# Substitutions in an antibody Fv against a DUF1844 domain-containing protein

Target, a bacterial DUF1844 domain-containing protein: MPQGVDLEDLTPEERTRVEEAAREMAQVREQIASVPASEVIANHLMGFYELTAIHLSQDPPNLAEASVAIDAMRAVVEGLQGRLGNNEPTLVQALSQLQLAFVQLTDEHRGGNEAGARQAASARSDDDNPWTA

Starting Fv, with heavy (HC) and light (LC) chains each numbered sequentially: VH: DVQLKQSGPGLVQPSQSLSITCTVSGFSLTSFYVHWVRQSPGKGLEWLGVIWKLGFPMYNAAFISRLTISKDNSKSQVFFKMNSLQANDTGIYYCGRGPLLNQMDYWGQGTSVTVSS VL: DIQMTQTTSSLSASLGDRVTISCRASQDIGNSLNWYQQKPDGTVKLLIYYTNKLQSGVPSRFSGSGSGTDYSLTISNLEQEDIATYFCQQSSSLPLTFGGGTKLEIK

Computed backbone of the complex, before any changes:
């Protein structure tokens, strides 16, 4: 039974929405379960990349939160070395670019260089962006 | 009931901008990727870009200088804007949902775009 | 970029036939291959993902197979509603790339 809600107390419209959401969840779970775990994990790593890029792009950059996301990504990439499938070289490159941007922004906080940080945080630049094809 | 509904057909003059809105229902934009592809007679289906769950956009390198993808999660809308259109940009433009980054399980109905010269 | 090739651009077959549509990748894509159906009105549906997994709601007469660089979509017992163009798409890396399509017509 979902979340302590009694379906018998819902209006017909509310019940329809709950049932549609449950079917949607089941379809998505089936799609995810049908592919190798390495592909799903790579997608989670892309989420850590996204989170890092968002924090680094703040004005001023949120270095504390970005470091948490970078550390999470690094832990998985290193722990699953050789096991991340076709995306592994791209993920390694993406991690390296985030680490470089983080160091450059740390230097900028103390008077360092802004240029590398803008490159790593910008999805619109194709310089050193591992996700741009 | 998952749906992606696109704004209607477009006629665009050369050098102008194309804007398409993809309005989604039956799912949250914070839980899925949304891709944009186009179909043209000369080039078939081409991937243009994607907006990630938290709003990070990625673009095909061939389009990155003139394409912006953004979204408003509270309105369930994804916005596609492409500048400097030329005749070879004529085609049908689709948005599509991805539960994983490299997948499109539901597609919008398509927006026919004609760039007259 | 990974190039996807469908060498047969058009195919005619009779109702009840078994039809096979081929797709080749320019490099090993590790079974990361999807099939889409585009109806004449332009609507597009996902049929098969990850080479051989049937999307929910797709009839079981559709199946997929392949590995490495060579993949195929099979339609057993062809029906009138199967008039469409069929596209393969690799999902191994960005940019997503598609085959040129195979238009299926019923005699």
């Amino acid at each position: 039974m979902p979340q302590g809600v009694d379906l018998e107390d819902l209006t017909p419209e509310e019940r329809t929405r709950v049932e549609e959401a449950a079917r949607e969840m089941a379809q998505v779970r089936e799609q995810i379960a049908s592919v190798p775990a390495s592909e799903v994990i790579a997608n989670h790593l892309m989420g850590f990349y996204e989170l890092t890029a968002i924090h680094l792009s703040q004005d001023p950059p949120n270095l504390a939160e970005a470091s948490v996301a970078i550390d999470a990504m690094r832990a998985v990439v290193e722990g699953l070395q050789g096991r991340l499938g076709n995306n592994e070289p791209t993920l390694v490159q993406a991690l390296s670019q985030l680490q470089l941007a983080f160091v450059q922004l740390t230097d900028e906080h103390r008077g360092g260089n802004e240029a590398g940080a803008r490159q790593a945080a910008s999805a619109r630049s194709d310089d050193d962006n591992p996700w741009t094809a | 009931d998952v749906q992606l509904k696109q704004s209607g057909p477009g006629l665009v003059q050369p050098s102008q901008s194309l804007s398409i809105t993809c309005t989604v229902s039956g799912f949250s934009l914070t839980s899925f990727y949304v891709h944009w592809v186009r179909q043209s007679p000369g080039k078939g289906l081409e991937w243009l870009g994607v907006i990630w769950k938290l709003g990070f956009p990625m673009y095909n390198a061939a389009f990155i200088s003139r394409l912006t993808i953004s979204k408003d999660n509270s309105k369930s809308q994804v916005f596609f804007k492409m500048n400097s259109l030329q005749a070879n940009d004529t085609g049908i433009y689709y948005c599509g949902r991805g539960p994983l980054l490299n997948q499109m399980d539901y597609w919008g109905q398509g927006t026919s775009v004609t760039v007259s010269s | 970029d990974i190039q996807m090739t469908q060498t047969t651009s058009s195919l005619s077959a009779s109702l009840g036939d078994r039809v096979t549509i081929s797709c080749r990748a320019s490099q090993d894509i590790g079974n990361s291959l999807n099939w889409y159906q585009q109806k004449p009105d332009g609507t597009v549906k996902l049929l098969i993902y990850y080479t051989n997994k049937l999307q929910s709601g797709v009839p079981s007469r559709f199946s997929g197979s392949g590995s490495g660089t060579d993949y195929s979509l099979t339609i057993s017992n062809l029906e009138q509603e199967d008039i469409a163009t069929y596209f393969c798409q690799q999902s191994s890396s960005l940019p997503l790339t598609f085959g040129g399509g195979t238009k299926l017509e019923i005699k």

Nothing here rests on binding measurements; every structure and effect is a computed prediction.

## HC D105N

Once HC D105N is made, the predicted interaction with the target is preserved. D105 in CDR-H3 hydrogen-bonds to target Q31, whereas the neutral asparagine makes no steady contact. HC Q103 picks up a hydrogen bond to Q31, which may compensate. The starting Fv remains the running best.

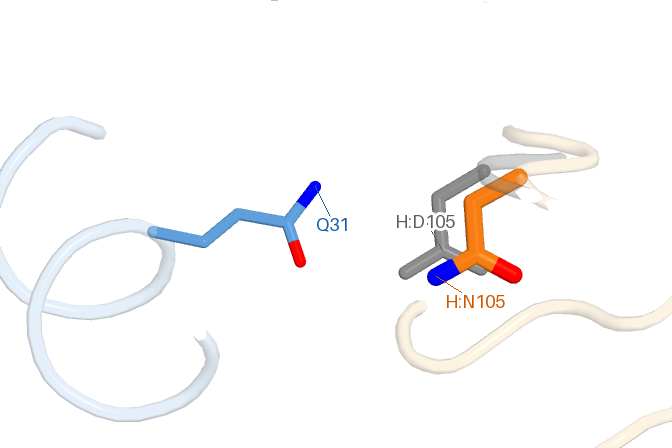
HC D105N beside target Q31, with the old side chain gray, the new one orange and target residues blue. Dashes in these pictures mark polar contacts in a single prediction; the text goes by what most predictions agree on, which may be fewer bonds.

## HC G55P

The sequence containing HC G55P is predicted to bind far more loosely and is dropped. The G55 backbone in CDR-H2 hydrogen-bonds to target E50, as do its neighbors HC L54 and F56. The mutant has no reliable modelled pose, so its contacts are unknown. Proline lacks a backbone NH and restricts the chain's shape, so it probably spoils the loop's grip on this glutamate.

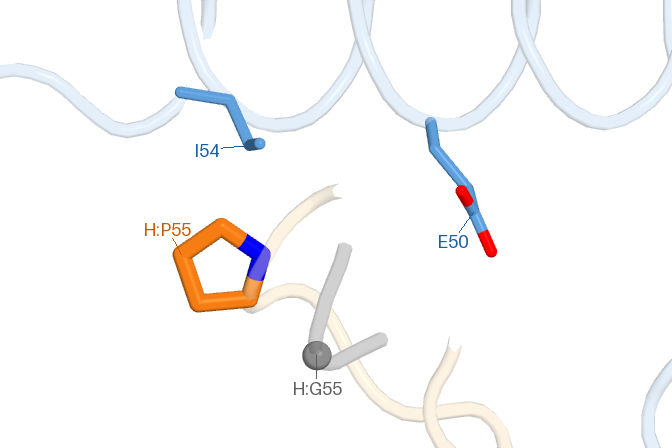
HC G55P with target E50 and I54.

## LC Y50E

In this binder, LC Y50E sharply reduces predicted binding and is discarded. The CDR-L2 tyrosine rests against target V35 and P36, while the mutant cannot be placed on the target with confidence. Glutamate is likely a poor partner for that nonpolar patch, and nearby target E39 may repel it.

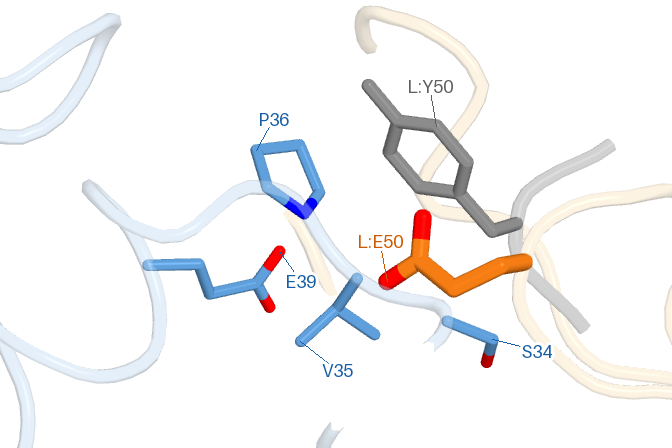
LC Y50E with target S34, V35, P36 and E39.

## HC P57K

HC P57K makes no real difference to predicted complex formation and is not kept. This CDR-H2 proline has no steady target contact. Lysine reaches target D128, and HC L100 gains packing on target E39, but HC I64 and L67 lose hold of target R124. The gains and losses may simply cancel.

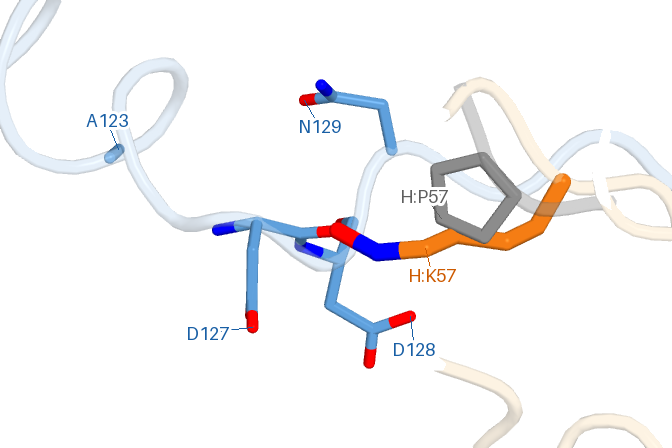
HC P57K with target A123, D127, D128 and N129.

## HC Y33F

The predicted effect of HC Y33F on binding is neutral. The CDR-H1 tyrosine hydrogen-bonds to target N43, and phenylalanine, lacking the hydroxyl, only grazes it. That bond seems dispensable, perhaps because the backbone of HC L101 also holds N43. Tyrosine stays.

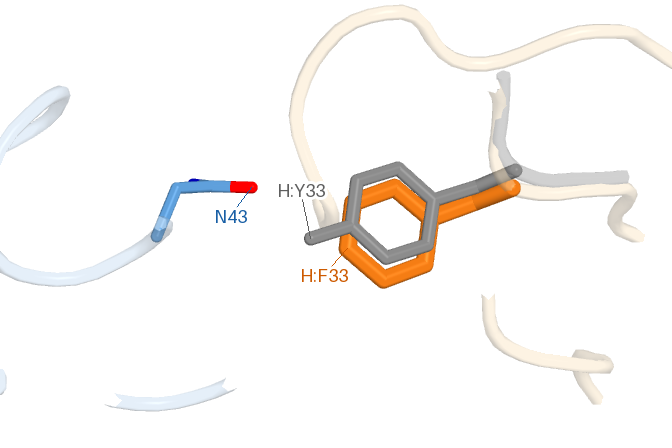
HC Y33F beside target N43.

## LC P95M

Bearing LC P95M, the binder is expected to bind with unchanged strength. The CDR-L3 proline packs against target A133, while methionine just brushes target W131. LC L94 gains packing on W131 and LC I29 a backbone hydrogen bond to target N86, but HC I64 and L67 lose their bonds to target R124. The contacts shift without evident benefit, and proline is retained.

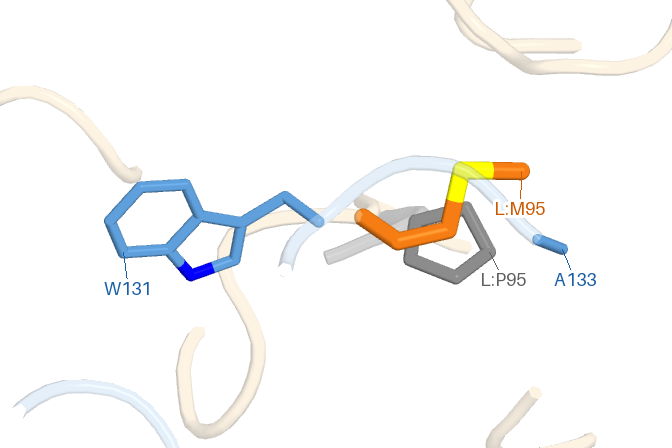
LC P95M with target W131 and A133.

## LC G30D

With LC G30D in place, the modelled interaction holds at the level of the running best. Glycine at this CDR-L1 position has no steady contact, and aspartate hardly reaches target N86. The new charge seems too peripheral to matter and is not kept.

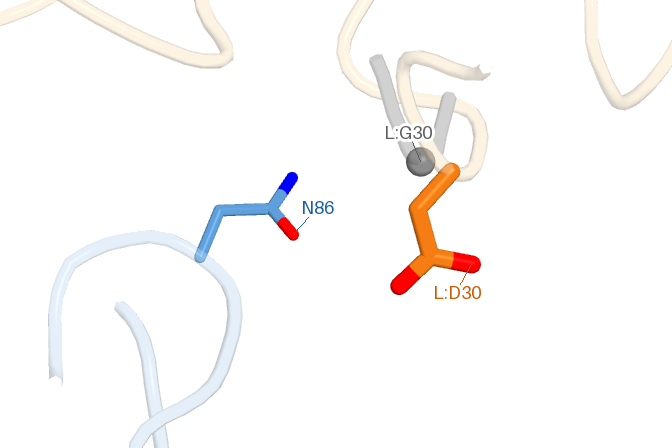
LC G30D beside target N86.

## LC S56Y

The sequence containing LC S56Y is predicted to bind more tightly. Both serine and tyrosine at this CDR-L2 position pack against target Q27, so the partner is the same. The likely advantage is that a broad ring covers more of the glutamine side chain than serine can. This mutant becomes the running best.

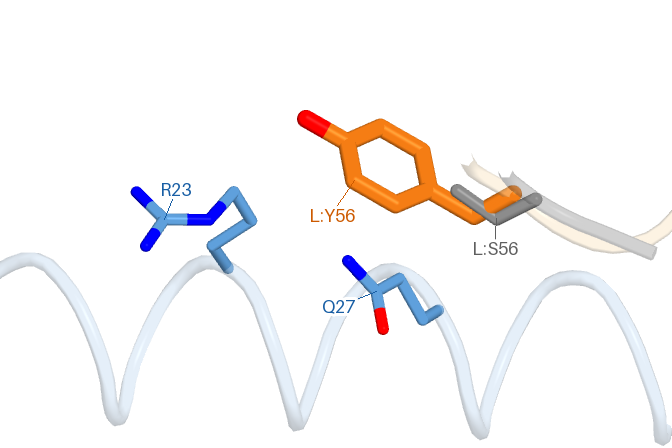
LC S56Y with target R23 and Q27.

## LC Y49R

In the new running best, LC Y49R does not alter predicted binding. The framework tyrosine lies against target Q31 and S34. Arginine keeps the Q31 packing, hydrogen-bonds to S34 and forms a salt bridge with target E30. Charged groups must shed water to pair up, which may explain why this brings no net gain. Tyrosine stays.

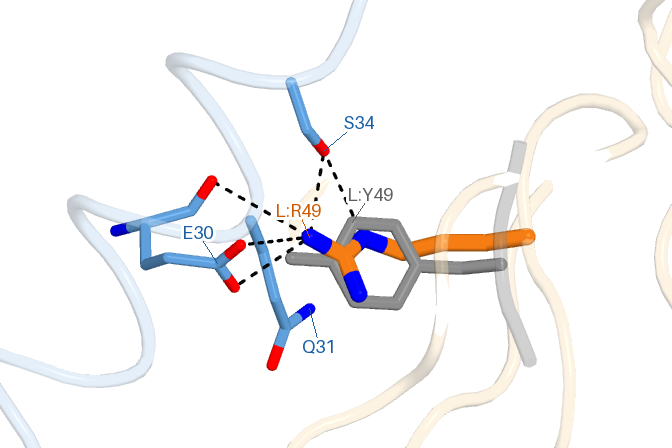
LC Y49R with target E30, Q31 and S34.

## LC G30N

LC G30N has no appreciable consequence for the predicted complex and is set aside. Glycine now skims target N86, and asparagine does no more. Together with the aspartate result, this suggests that a small polar side chain here has little to engage, charged or not.

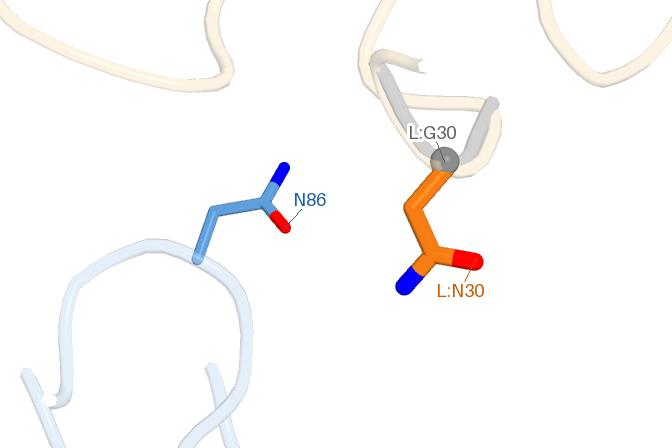
LC G30N beside target N86.

## HC W52F

The predicted effect of HC W52F on binding is strongly positive. The CDR-H2 tryptophan packs against target M46, Y49, E50 and W131, and phenylalanine keeps only M46 and E50. HC M58 replaces HC F56 against target Y49, HC W47 meets target A133, and LC Y49 reaches target V35. Meanwhile, HC D105 and Y106 lose their hydrogen bonds to target Q31 and Q27.

The contacts alone do not explain so large a gain, though the smaller ring may let the surrounding surfaces settle together more closely. The running best now carries LC S56Y and HC W52F.

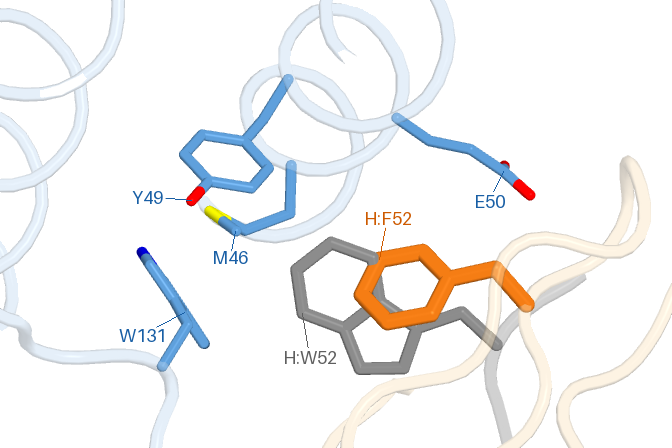
HC W52F with target M46, Y49, E50 and W131.

## HC Y59Q

Bearing HC Y59Q, the binder has about the same predicted affinity. By now this CDR-H2 tyrosine only brushes target W131, T132 and A133, and glutamine is similarly loose against target S125, D126 and T132. HC M58 gains packing on target N129 while HC W47 loses A133. The ring appears to contribute little, but the running best is unchanged.

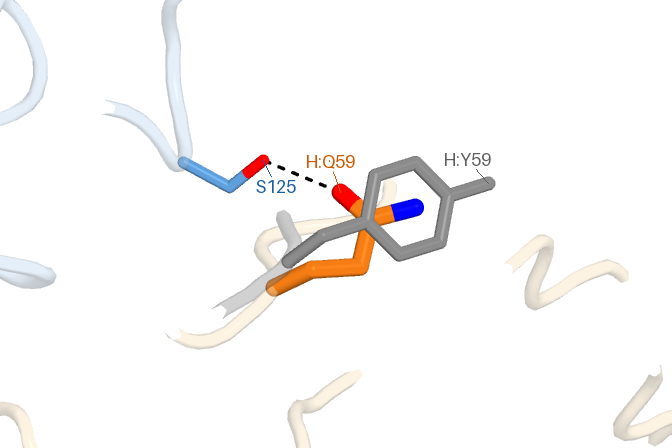
HC Y59Q beside target S125.

## HC Y59P

Once HC Y59P is made, the computed interaction is again preserved. Proline trades tyrosine's light contacts for a faint one with target N129, and both HC W47 and LC P95 lose target A133. Tolerance of two such different replacements suggests that this position and the target's C-terminal tail contribute little. Y59 is retained.

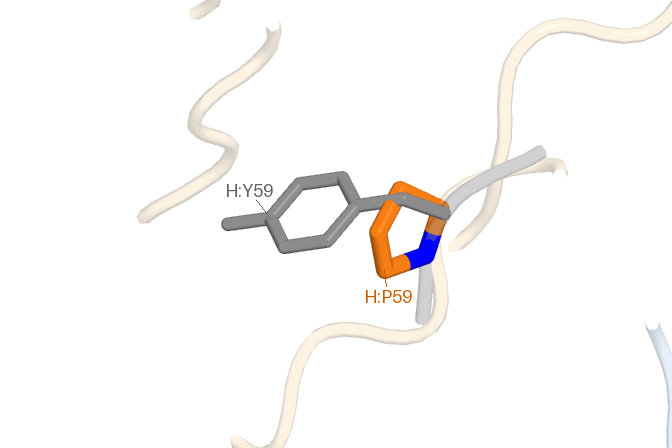
HC Y59P, with no target residue near enough to be drawn.

## LC Y56F

The sequence containing LC Y56F is predicted to bind with unchanged tightness. Phenylalanine sits against target Q27 just as tyrosine does, which points to the ring, rather than the hydroxyl, as the source of the earlier gain over serine. Tyrosine is carried forward.

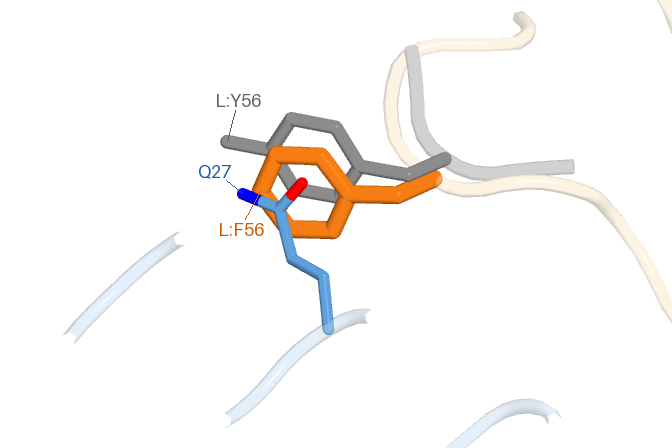
LC Y56F beside target Q27.

## HC P99I

In this binder, HC P99I boosts predicted binding. The CDR-H3 proline makes only glancing contact with target V28 and Q31, whereas isoleucine packs against both and also reaches target I32. Its branched, nonpolar side chain plausibly fills space along this helix that proline leaves open. LC Q55 also regains a hydrogen bond to Q31, while LC P95 loses target A133. The substitution joins the running best.

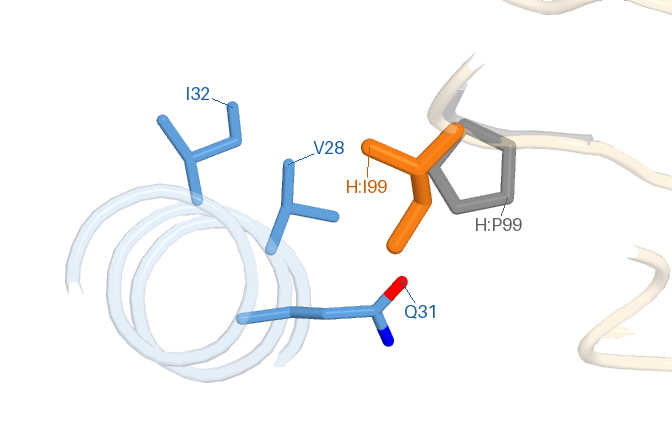
HC P99I with target V28, Q31 and I32.

## LC S93K

LC S93K makes no difference to speak of in predicted complex formation. Serine and lysine at this CDR-L3 position both only graze target T90, so the added length and charge apparently find no useful partner. Serine stays.

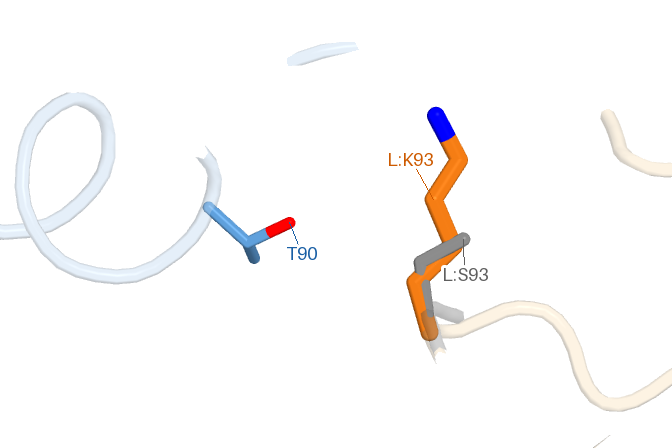
LC S93K beside target T90.

## HC D105N in the updated background

The predicted effect of HC D105N is neutral here too. Aspartate now scarcely contacts target Q31, and asparagine is no different. LC Q55 loses its bond to Q31, while HC V2 and F56 gain packing on target E24 and Y49, respectively. The charge seems unnecessary in either background, and the substitution is not kept.

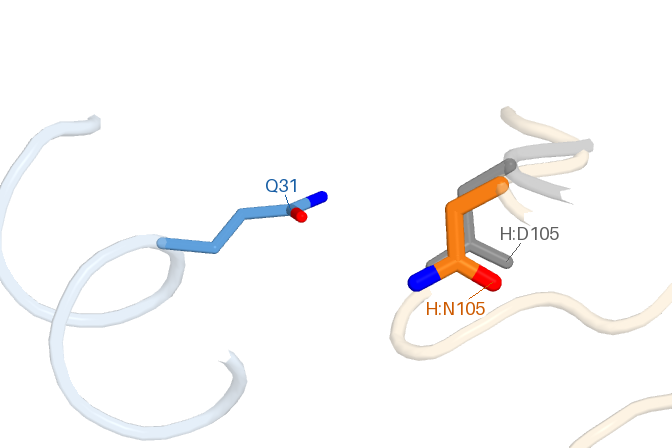
HC D105N in the updated background, beside target Q31.

## The resulting design and what the target wants

The best design overall carries HC W52F/P99I and LC S56Y. It is predicted to bind far better than the starting Fv, with a confidently modelled interface.

Final sequence: VH: DVQLKQSGPGLVQPSQSLSITCTVSGFSLTSFYVHWVRQSPGKGLEWLGVIFKLGFPMYNAAFISRLTISKDNSKSQVFFKMNSLQANDTGIYYCGRGILLNQMDYWGQGTSVTVSS VL: DIQMTQTTSSLSASLGDRVTISCRASQDIGNSLNWYQQKPDGTVKLLIYYTNKLQYGVPSRFSGSGSGTDYSLTISNLEQEDIATYFCQQSSSLPLTFGGGTKLEIK

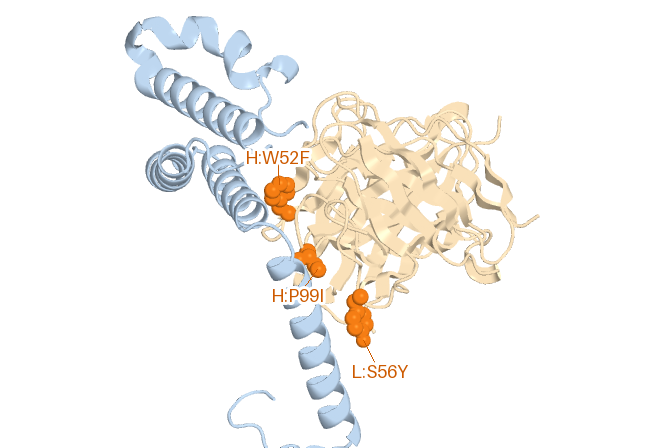
The whole final complex, with the target pale blue, the binder pale orange and side chains that differ from the start as orange spheres.

The predictions favor well-fitted nonpolar side chains on the target's helices: phenylalanine rather than tryptophan at HC 52 against target M46 and E50, isoleucine at HC 99 against target V28, Q31 and I32, and either tyrosine or phenylalanine at LC 56 against target Q27. They also favor keeping glycine at HC 55, where the CDR-H2 backbone holds target E50, and tyrosine at LC 50 over target V35 and P36.

Polar contacts in the final model include HC R97 with target E24, HC Y33 and the L101 backbone with target N43, and HC Q103 and LC Q55 with target Q31. Of these positions only HC 33 is varied, and its hydroxyl appears optional.

The substitutions to avoid are proline at HC 55 and glutamate at LC 50, both predicted to cost a great deal of binding. Adding charge at the rim, including a salt bridge to target E30, or rearranging contacts with the target's tail brings no predicted gain in these mutants.